The surface covered by the binder, a nanobody (VHH), lay on a clan AA aspartic protease from Acidimicrobiia and was formed mainly by parts of two helices and the loops that follow them. It combined a small hydrophobic patch with both acidic and basic side chains.

Target sequence, possibly one domain of the protein: MEVEVRLPPSDLDRYHSEGRIIPEPVRATGIIDTAAERTCVSAAIVDRLLLEPTRREDLATASGPRQSGIYYLMLQVGWREGQPPAPIPVTAYDAEVMGAEVLVGLDVLRHGRLVLRGPEGQFELFLPPTARTDP

Starting nanobody: EVQLVESGGGLVQAGGSLRLSCAASGSTFSKAIVGWYRQAPGKQRVVVASINPRGYALYSNSVKGRFTISRDNAKNTVYLQMNSLKPEDTAVYYCWLRSPSGKSYWGQGTQVTVSS

Residues were numbered sequentially along each chain, not by an antibody scheme. All structures were predicted, and the effect of each mutation was judged from the modelled interface rather than measured.

In the starting model, the binder's CDR2 residues N52, R54 and Y56 gathered around target D47, while binder L58 rested on target I21, P23 and L50. In CDR3, W96 lay against target R20, and R98 formed salt bridges with target E18 and E52. Binder I33 in CDR1 and the framework residues Y37 and V47 completed the interface.

In round 1, N52→T/Y56→T/R98→K made predicted binding far weaker. Binder N52 had hydrogen-bonded to target D47, Y56 had lain against target D47 and R48, and R98 had bridged two target glutamates. The variant could not be placed reliably, so its contacts were unknown. The shorter replacements may have failed to reach these partners, but no single mutation could be blamed. The starting sequence remained the working design.

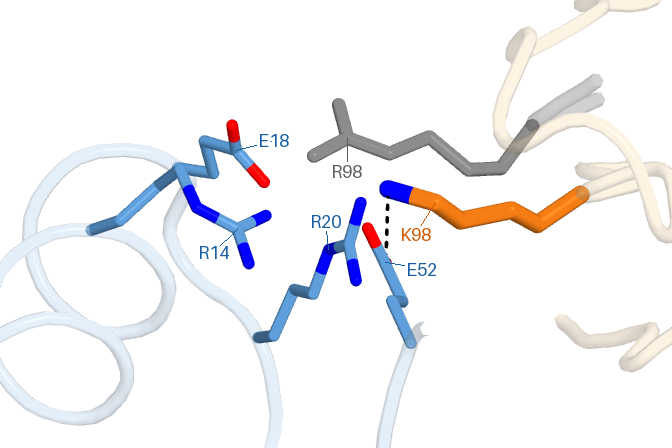
Binder R98→K beside target R14, E18, R20 and E52, with the old side chain gray, the new one orange and target residues blue, as in all close-ups. Here and below, any dashes link polar atoms that lie close in one sampled model; the discussion ignores those that don't recur across predictions.

The round 2 variant, I33→E/Y56→F, was predicted to bind worse. Binder I33 had packed against target E52; glutamate there gained a salt bridge to target R20 but put a negative charge near E52. Binder F56 kept the tyrosine's contacts with target D47 and R48, while binder Y37 lost its hydrogen bond to the backbone of target E18. Repulsion may have outweighed the new ion pair, although the two mutations were not separated.

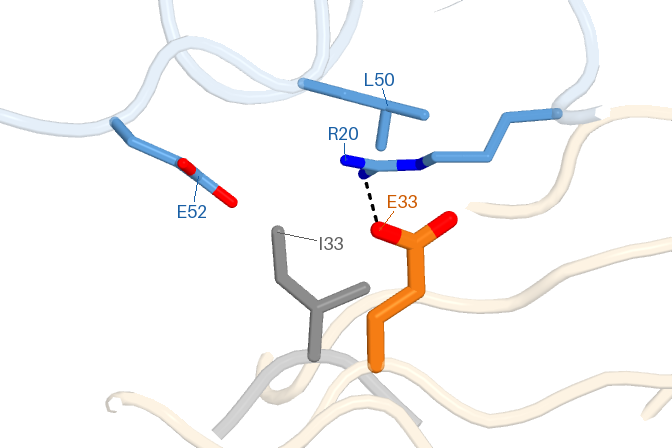
Binder I33→E with target R20, L50 and E52.

Round 3 combined Y56→T/L58→I/G102→P, which underperformed in silico. The mutations removed the aromatic ring beside target D47 and R48, reshaped the side chain on the hydrophobic patch, and put a rigid proline at a CDR3 position that had only grazed target E52. No dependable binding orientation emerged, leaving the cause unresolved.

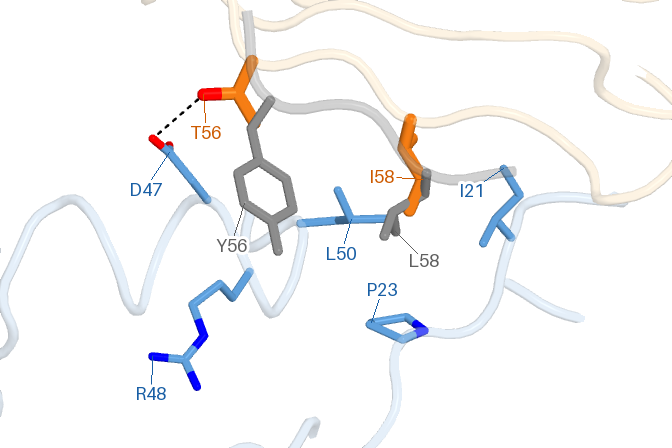
Binder L58→I and Y56→T with target I21, P23, D47, R48 and L50.

With R98→N alone, in round 4, predicted binding was far weaker. The binder's arginine had paired with target E18 and E52, despite lying near the positive target residues R14 and R20. Asparagine is short and neutral, and the variant had no well-defined placement. The salt bridges were therefore probably worth more than the nearby like charges cost.

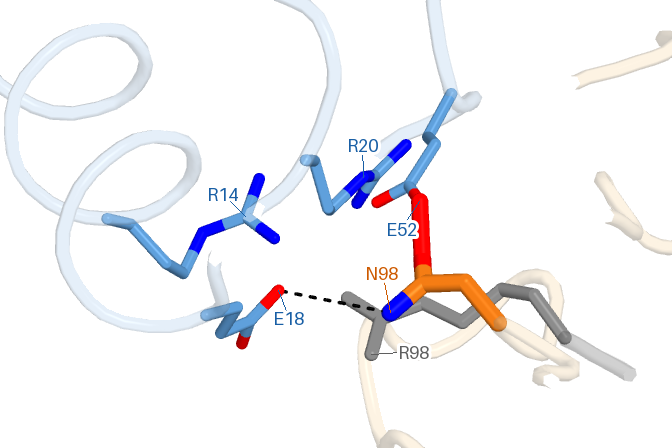
Binder R98→N with target R14, E18, R20 and E52.

Round 5 introduced S50→G/R54→M, and the variant was predicted to bind far worse. Binder S50 had made only glancing contact with target I21 and L50, whereas R54 had lain against target A43 and formed a salt bridge with target D47. The new complex was too uncertain to interpret. Loss of the charge, a loosening of the strand leading into the CDR2 loop, or both could have been responsible.

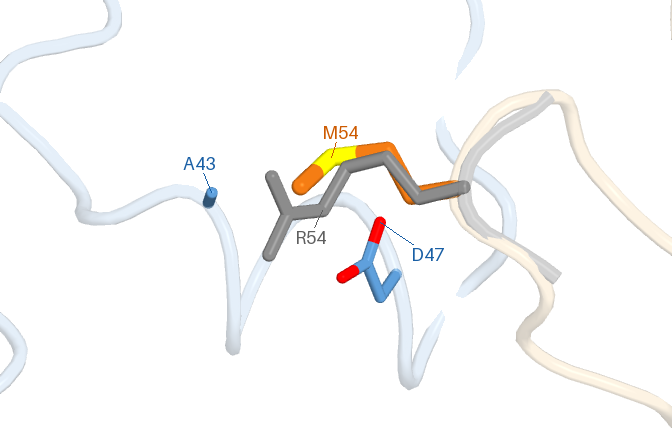
Binder R54→M, laid onto the earlier design's pose, with target A43 and D47.

In round 6, K31→Y/Y56→H/G102→K outperformed the working design in silico and replaced it. Where binder Y56 had only packed against target D47 and R48, H56 both touched D47 and hydrogen-bonded to it, as a ring with an N–H donor can with a carboxylate. Binder position 31 had no consistent target contact before or after, and K102 brought a positive charge near target R14. The hydrogen bond was the most plausible source of the gain, but its effect was not isolated.

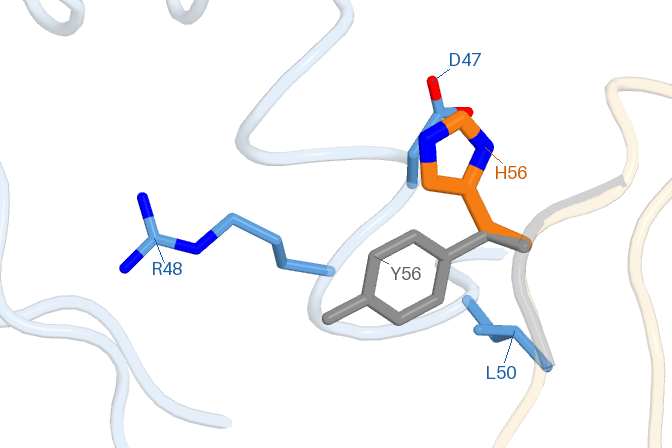
Binder Y56→H with target D47, R48 and L50.

Round 7, Y31→E/H56→Y/K102→G, gave weaker predicted binding and was not carried forward. The restored binder Y56 touched target D47 without a hydrogen bond. Binder G102 removed the like charge near target R14, but neither it nor E31 engaged the target consistently. This agreed with a preference for histidine at binder position 56, though the same three positions had again changed together.

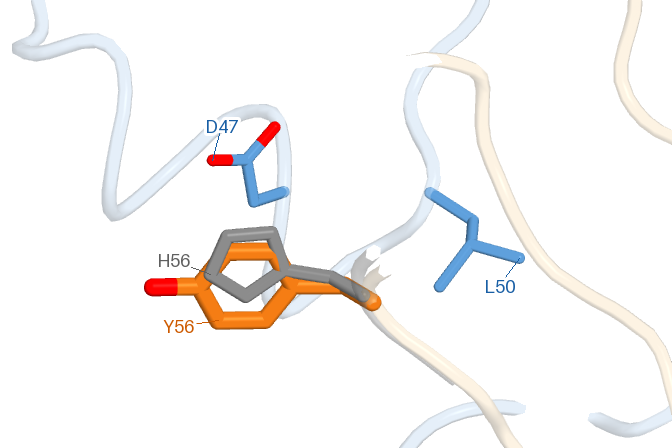
Binder H56→Y with target D47 and L50.

The single mutation of round 8, N52→G, strengthened predicted binding and was retained. Binder N52 had hydrogen-bonded to target D47 and leaned on target L50, and glycine scarcely reached either. Instead, the backbones of binder R54, G55 and H56 now hydrogen-bonded to D47. Removing the side chain apparently let the loop settle around the aspartate, a suitable arrangement because consecutive backbone amides can cradle a negative charge. The gain came despite the loss of the R54 salt bridge, the contact of binder I33 with target E52, and the hydrogen bond from binder Y37 to target E18.

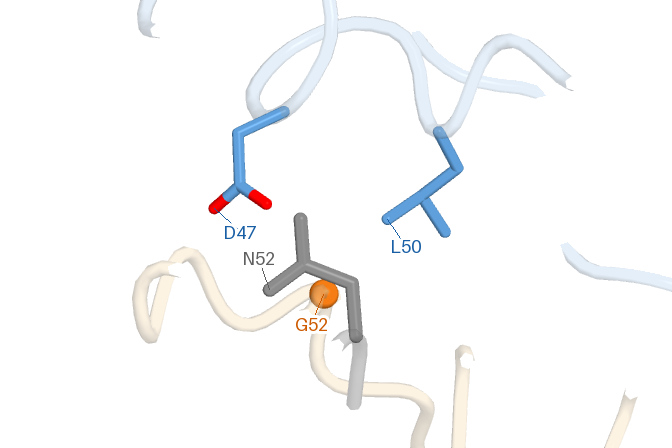
Binder N52→G with target D47 and L50.

In round 9, the R54→L/Y59→S variant was predicted to bind better and became the working design. Like the arginine before it, binder L54 lay against target A43 and D47 and bonded to D47 through its backbone. Binder position 59 only brushed target I21 with either side chain. With the salt bridge already gone, a compact nonpolar residue may have suited the surface near A43, but the unchanged contacts did not reveal which mutation helped.

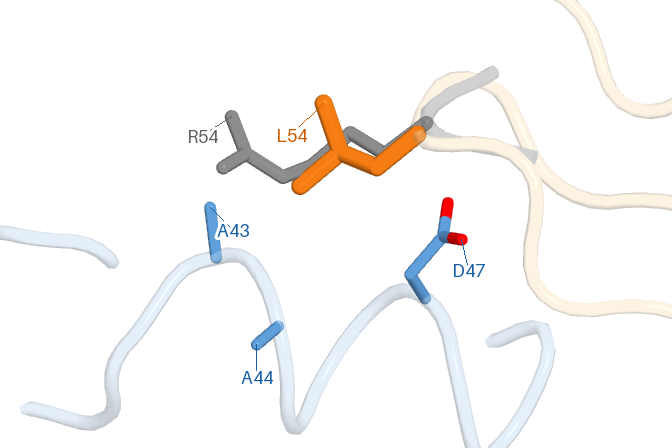
Binder R54→L with target A43, A44 and D47.

Round 10 tested G52→Y, which underperformed by a wide margin in silico. The binder's glycine had sat at the edge of contact with target D47 and L50, and the tyrosine variant yielded no trustworthy complex. Since glycine had also bettered asparagine, a bulky ring here probably obstructed the close approach of CDR2 to D47.

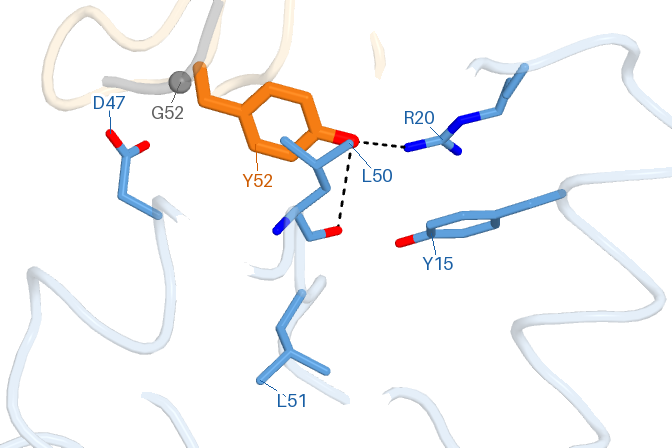
Binder G52→Y with target Y15, R20, D47, L50 and L51.

After R98→G in round 11, predicted binding was weaker. Glycine gave up the salt bridges to target E18 and E52 and kept only a marginal contact with the latter. Binder K102 also stopped packing against E52, and a new contact between binder Y31 and target R56 evidently did not compensate. As in round 4, the result pointed to a need for the arginine, which was kept.

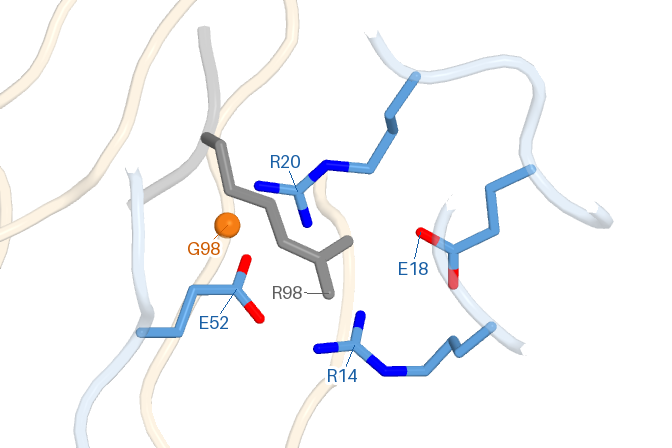
Binder R98→G with target R14, E18, R20 and E52.

In round 12, L58→I left predicted binding essentially unchanged and was not adopted. Isoleucine covered target I21, P23 and L50 as leucine had, and binder S50 came to rest against I21. The patch seemed to accept either branching pattern in a hydrophobic side chain of this size.

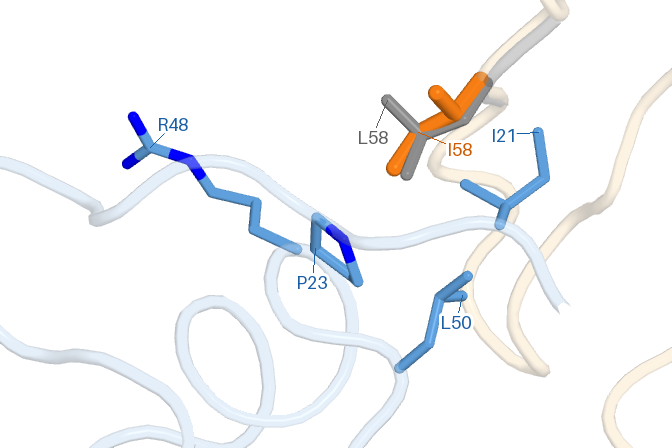
Binder L58→I with target I21, P23, R48 and L50.

The round 13 mutation, I51→M, performed on a par with the working design in silico. Both side chains only skirted target L50, so this binder position probably contributed little to the interface directly. Isoleucine stayed in place.

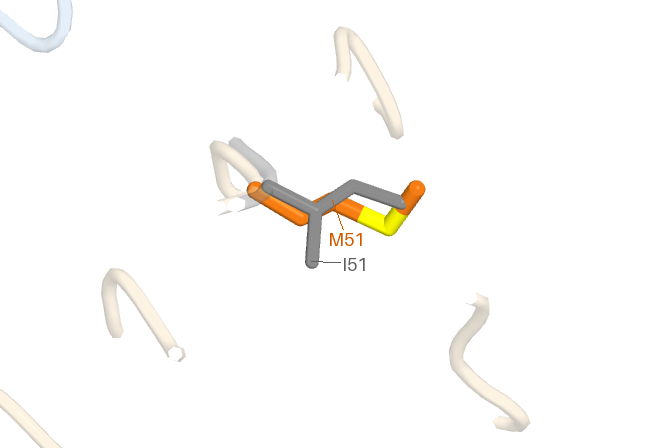
Binder I51→M, with no target residue close enough to be drawn.

Round 14 paired the two as I51→M/L58→I, and the variant was predicted to bind about as well as the working design. Binder M51 remained peripheral, and I58 preserved the leucine's hydrophobic contacts. The individually neutral mutations thus showed no joint benefit and were set aside.

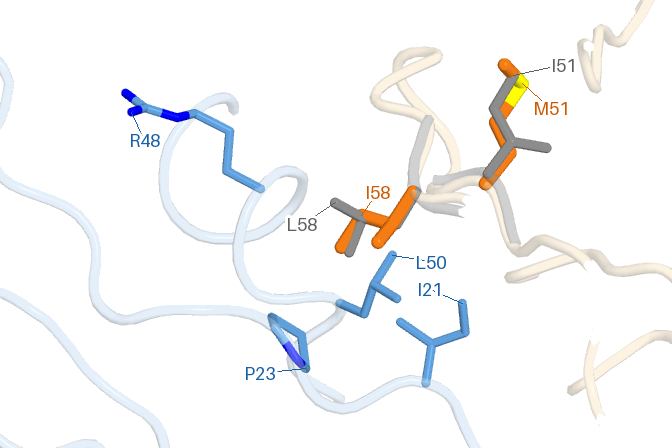
Binder L58→I and I51→M with target I21, P23, R48 and L50.

In round 15, A32→S/L58→I made no appreciable difference to predicted binding, and the working design stood. Binder position 32, in CDR1, had no persistent target contact as alanine or serine, while I58 again occupied the patch formed by target I21, P23 and L50.

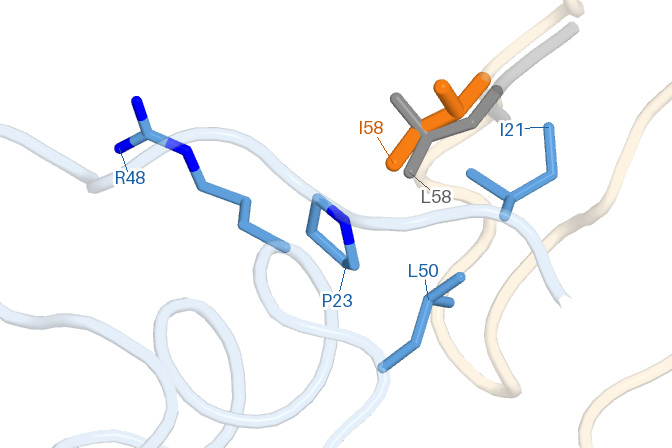
Binder L58→I beside target I21, P23, R48 and L50.

The best design overall was that of round 9, which carried K31→Y/N52→G/R54→L/Y56→H/Y59→S/G102→K relative to the start. It was predicted to bind far better than the starting nanobody, and its interface was modelled with confidence.

Final nanobody: EVQLVESGGGLVQAGGSLRLSCAASGSTFSYAIVGWYRQAPGKQRVVVASIGPLGHALSSNSVKGRFTISRDNAKNTVYLQMNSLKPEDTAVYYCWLRSPSKKSYWGQGTQVTVSS

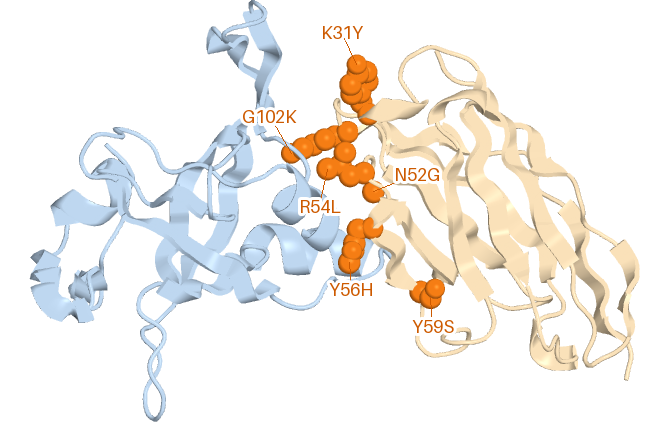
The whole final complex, with the target pale blue, the binder pale orange and side chains that differ from the start shown as orange spheres.

Taken together, the predictions favored a CDR2 loop that held target D47 through the backbone of binder positions 54 to 56, with glycine at 52 apparently making room. Leucine at 54 and histidine at 56 fitted against the target helix, although each arrived with other mutations. At binder position 58, either leucine or isoleucine served to cover target I21, P23 and L50. Binder I33 on target L50, V47 on target I21 and W96 on target R20 added packing, and binder Y37 hydrogen-bonded to the backbone of target G19; the last three were never varied.

On the charged side of the site, the predictions favored arginine at binder position 98 to span target E18 and E52. Binder K102 also touched E52 and bonded to the backbone of target P53, though it was never tested alone. The changes to avoid, by these predictions, were a bulky side chain at binder position 52, a short neutral one at 98 and, less certainly, an acidic one at 33 next to target E52.